User: The target is a DsrE/DsrF family intracellular sulfur oxidation protein from Alcaligenes: MSTRVLLHAPTPDALERARSNARNLLKDIPDAQIRIIVNAQAVKTCIQGAEDECDTYTYLCPNTLRNQALQAPERFQTLGQGAITALVQLQAENWLYIRA

My starting antibody Fv is: VH: QVQLVESGGGVVRPGRSLRLSCAASGFTLKFKAMNWVRQAPGKGLEWVAYISFNGRVKYYRDSVKGRFTISRDDSKNTLYLQMNSLRTEDTAVYYCARQTLPSTNPKNGENKRIVWGLGTTVTVSS VL: DIVMTQSPLSLSVTPGEPASISCRSSQSVYKFLGHDLLDWYLQKPGHSPQLLIYLVSNRASGVPDRFSGSGSGTEYTLKISRVEAEDVGVYYCMQDDDFLLTFGQGTKLEIK

Where does it sit?

Expert: VH meets the target around Glu51 to Tyr59 and Gln77 to Gly80. VL covers a hydrophobic patch including Leu90 and Trp95, plus polar Gln33 and Glu93. All structures and outcomes here are computed, not measured. Numbering is sequential along each chain, and residues without VH or VL are the target's.

User: I'm planning to change VH leucine 101 to proline. What happens to binding?

Expert: Predicted binding stays about the same, so the baseline stands. Proline keeps the Tyr57 contact and trades Arg35 for Thr56 and a backbone hydrogen bond to Gln77, apparently an even exchange.

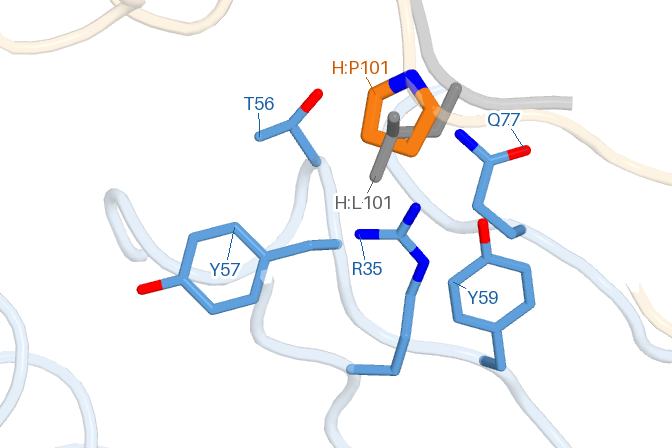
VH leucine 101 (gray) to proline (orange), with target Arg35, Thr56, Tyr57 and Gln77 in blue. The close-ups each come from a single predicted structure, whose polar contacts are dashed; the discussion ignores those that don't recur across predictions.

User: Evaluate VH phenylalanine 31 to tyrosine with VL phenylalanine 32 to isoleucine.

Expert: Predicted affinity decreases sharply. VH Phe31 lay against Glu51, Asp52 and Glu53, and VL Phe32 against Arg35, Tyr59, Leu90 and Trp95. Isoleucine may underfill that patch, but the variant cannot be placed reliably, and neither change is isolated.

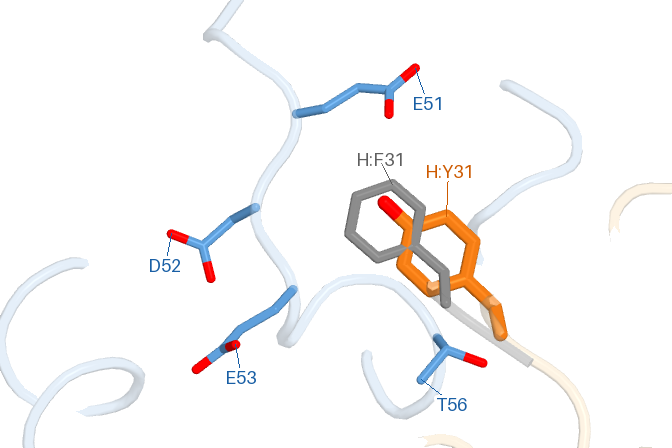
VH phenylalanine 31 to tyrosine, near Glu51, Asp52 and Glu53.

User: How does VH threonine 100 to aspartate with VL aspartate 97 to tryptophan rank?

Expert: Above the baseline in predicted binding, so both carry forward. The contacts don't explain why: neither new residue touches the target consistently, while the VL 97 backbone bond to Gln33 and the VL Asp98 salt bridge to Arg35 disappear.

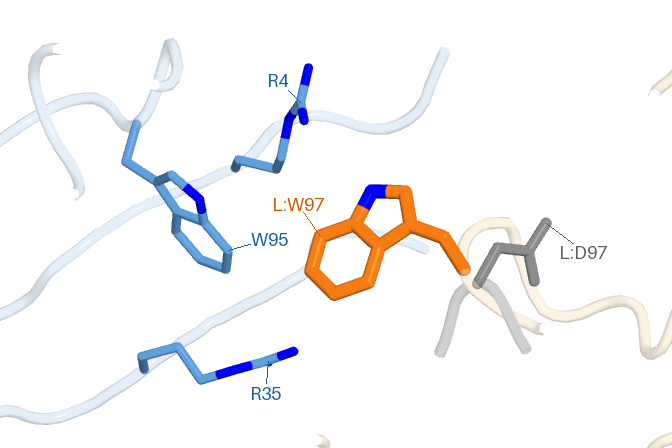
VL aspartate 97 to tryptophan, with Arg4, Arg35 and Trp95.

User: Does binding rise with VL lysine 31 to histidine and VL leucine 33 to tyrosine?

Expert: No, it is predicted to fall steeply. VL Lys31 only grazed Glu93, whereas VL Leu33 rested on Ala86 and Leu90 and bonded to Glu93 through its backbone. Tyrosine may suit that spot less well, though no trustworthy structure emerges to check.

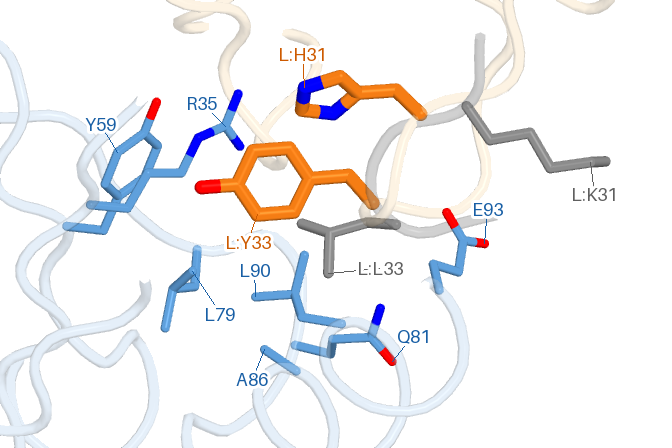
VL lysine 31 to histidine and leucine 33 to tyrosine, near Ala86, Leu90 and Glu93.

User: What happens if I change VH proline 102 to isoleucine and VL glycine 34 to tyrosine?

Expert: Modelled binding decreases greatly. The original residues made backbone hydrogen bonds to Tyr59 and Glu93, respectively. Proline and glycine often set loop shape, so both loops may be disturbed, but the variant's placement is uncertain.

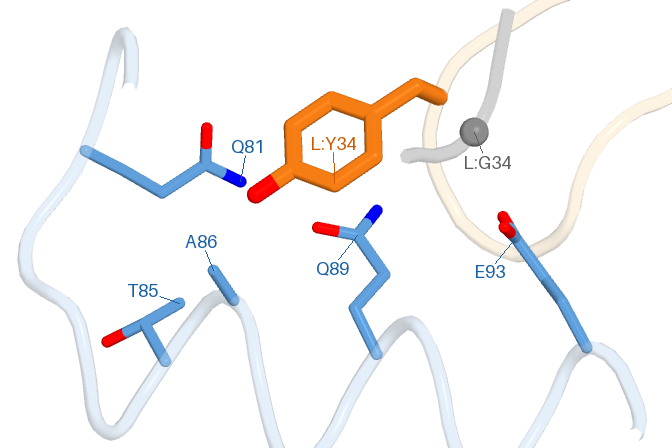
VL glycine 34 to tyrosine, laid onto the baseline's pose near Gln89 and Glu93.

User: How do VL glycine 34 to phenylalanine and VL phenylalanine 99 to tryptophan affect affinity?

Expert: Computed affinity drops sharply. VL Gly34 bonded to Glu93 and VL Phe99 touched Asp31 and Gln33; the new contacts are unresolved. Both variants with a ring at VL 34 fare badly, hinting that glycine matters, although each includes another change.

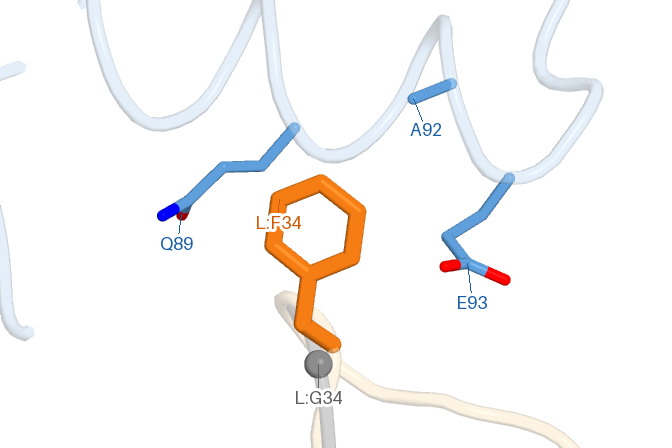
VL glycine 34 to phenylalanine, near Gln89, Ala92 and Glu93.

User: Where does VH asparagine 108 to glutamine with VL phenylalanine 99 to arginine rank?

Expert: Higher in predicted binding, making it the baseline. The longer VH Gln108 keeps a hydrogen bond to the Thr78 backbone, adds one to the Phe76 backbone and rests against Gln77 and Thr78. VL Arg99 still touches Gln33 and adds bonds to Ser2 and the Asp31 backbone. Either change could be responsible.

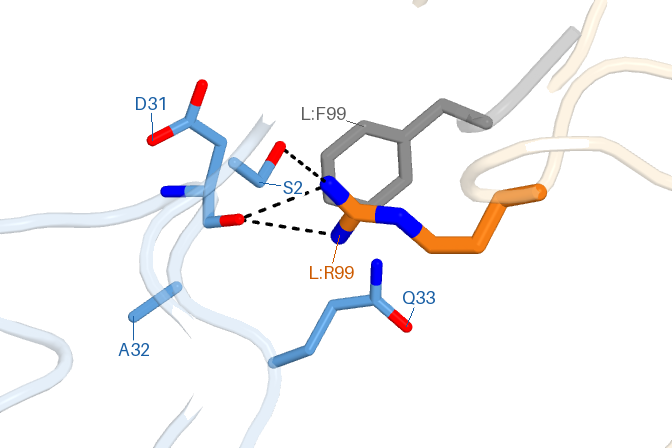
VL phenylalanine 99 to arginine, near Ser2, Asp31 and Gln33.

User: Does binding rise after VH phenylalanine 31 to serine and VL phenylalanine 32 to histidine?

Expert: No, the prediction falls a long way. Serine keeps the backbone bond to Thr56 but loses Glu51. Histidine only brushes Tyr59, Leu90 and Trp95, where phenylalanine nestled, suggesting that a smaller, more polar ring serves this patch poorly.

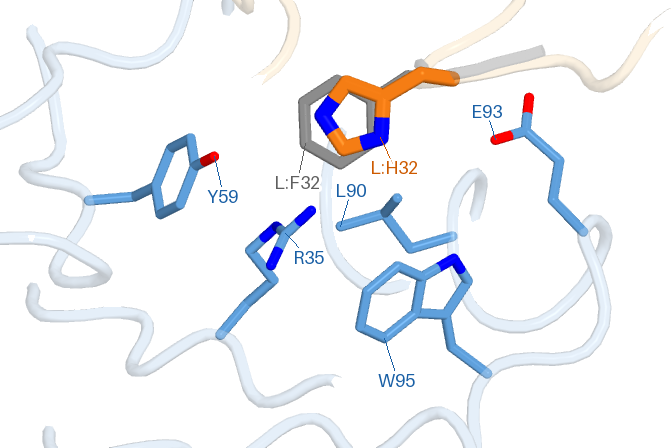
VL phenylalanine 32 to histidine, near Tyr59, Leu90 and Trp95.

User: I'm planning VH valine 57 to leucine with VL phenylalanine 32 to arginine. What happens?

Expert: Expected binding decreases greatly. VH Leu57 keeps Asp31 but loses Pro30. VL Arg32 gives up the hydrophobic patch and merely grazes Glu93, plausibly because burying a charge is costly. New hydrogen bonds elsewhere don't appear to compensate.

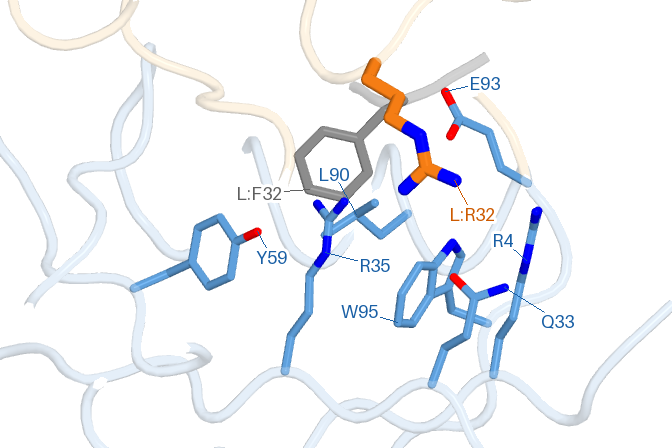
VL phenylalanine 32 to arginine, with Tyr59, Leu90, Glu93 and Trp95.

User: Evaluate VL leucine 33 to proline alone.

Expert: Predicted affinity decreases sharply. Proline still touches Ala86 and Leu90, but it has no backbone NH, and the hydrogen bond to Glu93 disappears. Neighbouring VL Phe32 also loses Trp95. Hydrophobic contact alone seems insufficient here.

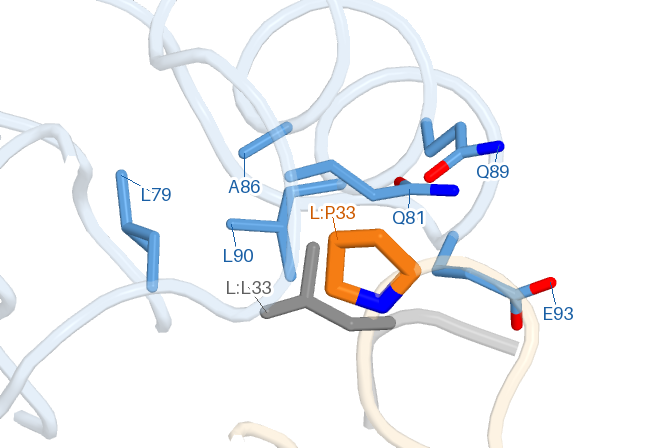
VL leucine 33 to proline, near Ala86, Leu90 and Glu93.

User: How does VH phenylalanine 53 to leucine with VL aspartate 98 to tyrosine rank?

Expert: Far below the baseline in modelled binding. VH Leu53 keeps Tyr57 but loses Thr56. VL Tyr98 retains contact with Met1 but none of aspartate's hydrogen bonds to Ser2 and Gln33, so a bulky ring may fit this polar edge badly.

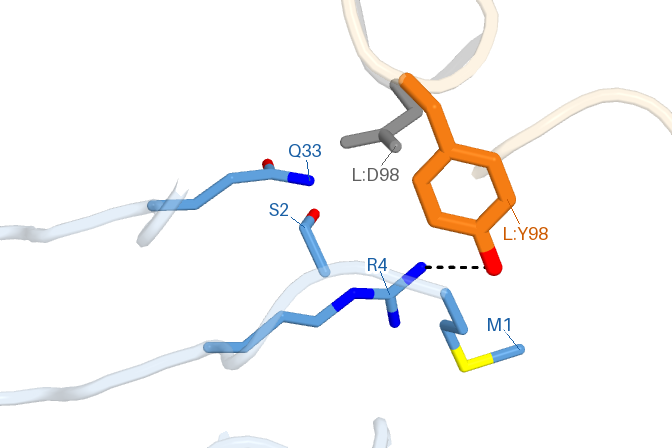
VL aspartate 98 to tyrosine, near Met1, Ser2 and Gln33.

User: Does binding rise with VH phenylalanine 53 to tyrosine and VL leucine 33 to tyrosine?

Expert: No, it is predicted to fall. VH Tyr53 loses Thr56, while VL Tyr33 keeps leucine's contacts and adds Gln81 and Gln89. Elsewhere, VH Asn105 and VH Gln108 lose bonds to the Leu79 and Phe76 backbones, and the losses may outweigh the additions.

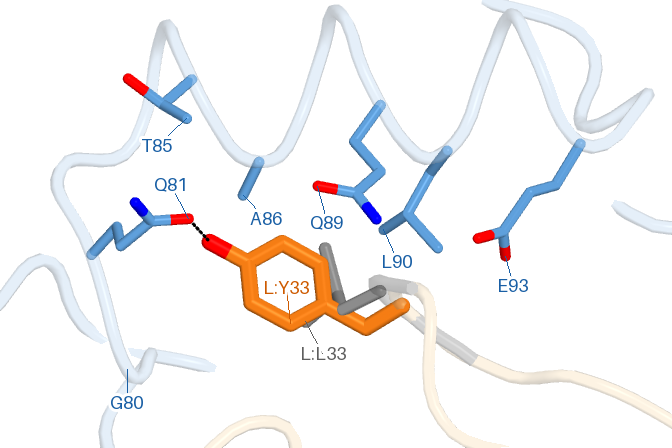
VL leucine 33 to tyrosine, near Gln81, Ala86, Gln89 and Leu90.

User: What happens if I change VH leucine 101 to tyrosine?

Expert: Predicted binding increases, and this becomes the baseline. Tyrosine keeps Arg35 and Tyr57 and also reaches Thr56 and Gln77. The larger ring apparently spans a surface that leucine and proline each covered only partly. VH Lys30 also gains a salt bridge to Glu51.

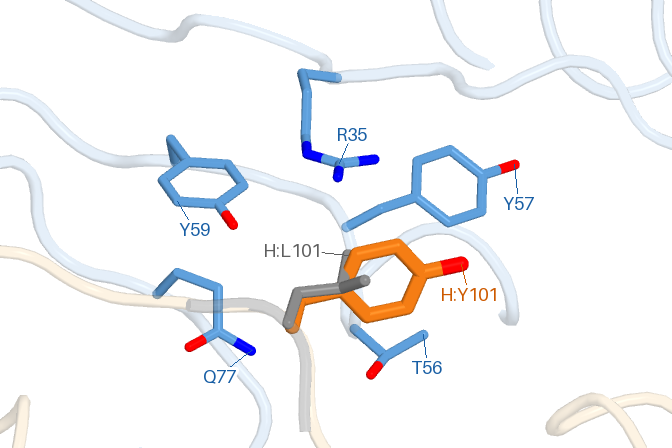
VH leucine 101 to tyrosine, near Arg35, Thr56, Tyr57 and Gln77.

User: Evaluate VL aspartate 98 to glutamate with VL arginine 99 to phenylalanine.

Expert: Computed affinity increases, and both carry forward. Glutamate, one carbon longer, still bonds to Ser2 and forms a salt bridge with Arg4. The restored VL Phe99 loses arginine's hydrogen bonds and only skims Gln33. The bridge is a plausible contributor, but the changes aren't separated.

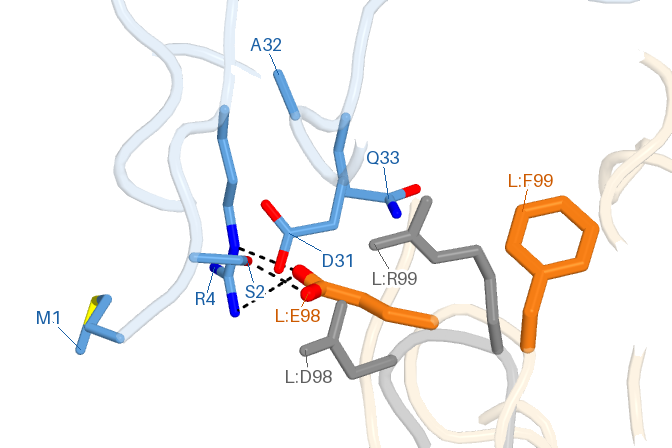
VL aspartate 98 to glutamate and arginine 99 to phenylalanine, near Ser2, Arg4 and Gln33.

User: Where does VH lysine 30 to serine with VL glutamate 98 to threonine rank?

Expert: Below the baseline in predicted binding. These shorter, neutral residues lose the salt bridges to Glu51 and Arg4, along with the Ser2 bond. A new bridge from VH Arg56 to Glu53 seems not to make up for them.

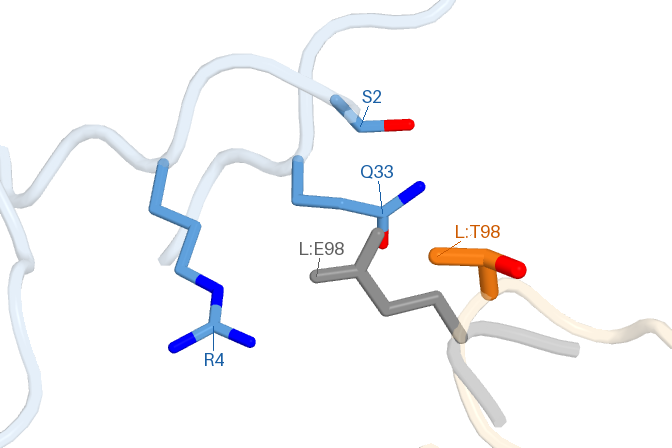
VL glutamate 98 to threonine, near Ser2, Arg4 and Gln33.

User: Does binding rise after VH phenylalanine 31 to tryptophan and VH tyrosine 101 to proline?

Expert: No, modelled binding falls steeply. Tryptophan shifts from Glu51 and Arg75 toward Asp52 and Glu53, proline makes only glancing contacts, and salt bridges to Glu51 and Glu74 vanish. Proline earlier matched leucine, which tyrosine beat, so losing that ring probably explains part of the drop.

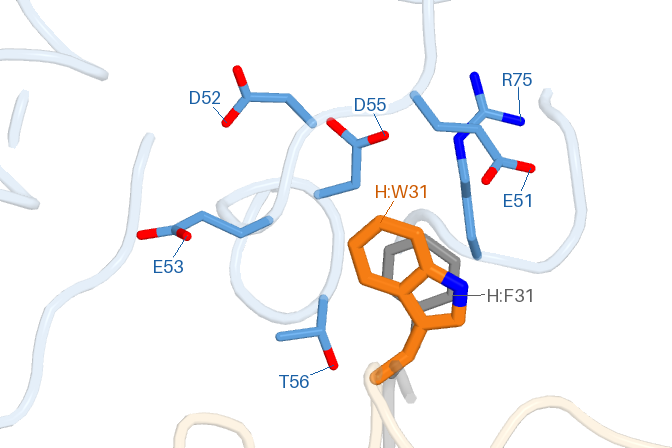
VH phenylalanine 31 to tryptophan, near Glu51, Asp52, Glu53 and Arg75.

User: Which design is best overall?

Expert: The one carrying VH Asp100, VH Tyr101, VH Gln108, VL Trp97 and VL Glu98. Its interface is confidently modelled, and it ranks far above the start in predicted binding: VH: QVQLVESGGGVVRPGRSLRLSCAASGFTLKFKAMNWVRQAPGKGLEWVAYISFNGRVKYYRDSVKGRFTISRDDSKNTLYLQMNSLRTEDTAVYYCARQDYPSTNPKQGENKRIVWGLGTTVTVSS VL: DIVMTQSPLSLSVTPGEPASISCRSSQSVYKFLGHDLLDWYLQKPGHSPQLLIYLVSNRASGVPDRFSGSGSGTEYTLKISRVEAEDVGVYYCMQDWEFLLTFGQGTKLEIK

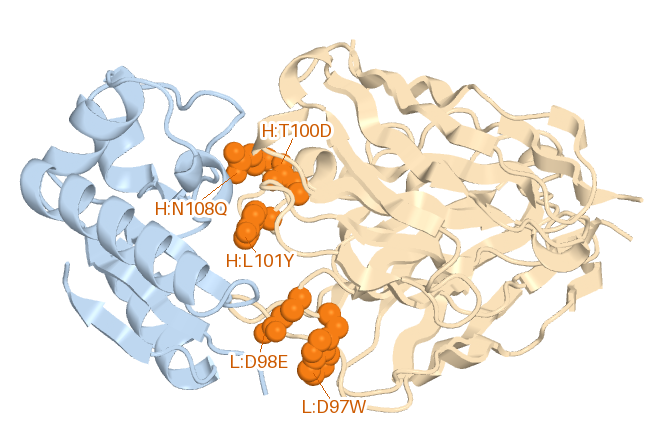
The final complex, target pale blue and binder pale orange, with side chains that differ from the start as orange spheres.

User: What does this target want from a binder?

Expert: The predictions favor two aromatic anchors: VL Phe32 on Tyr59, Leu90 and Trp95, and VH Tyr101 across Arg35, Thr56, Tyr57 and Gln77. They also favor VL Leu33 and VL Gly34, whose backbones bond to Glu93.

With less certainty, since the changes came in pairs, they favor phenylalanines at VH 31 and 53, proline at VH 102, glutamine at VH 108 to reach the target's backbone, and complementary charges: VH Lys30 for Glu51 and VL Glu98 for Arg4.

They argue against proline at VL 33 and, more tentatively, tyrosine there, smaller or charged residues at VL 32, rings at VL 34 and losing the acid at VL 98.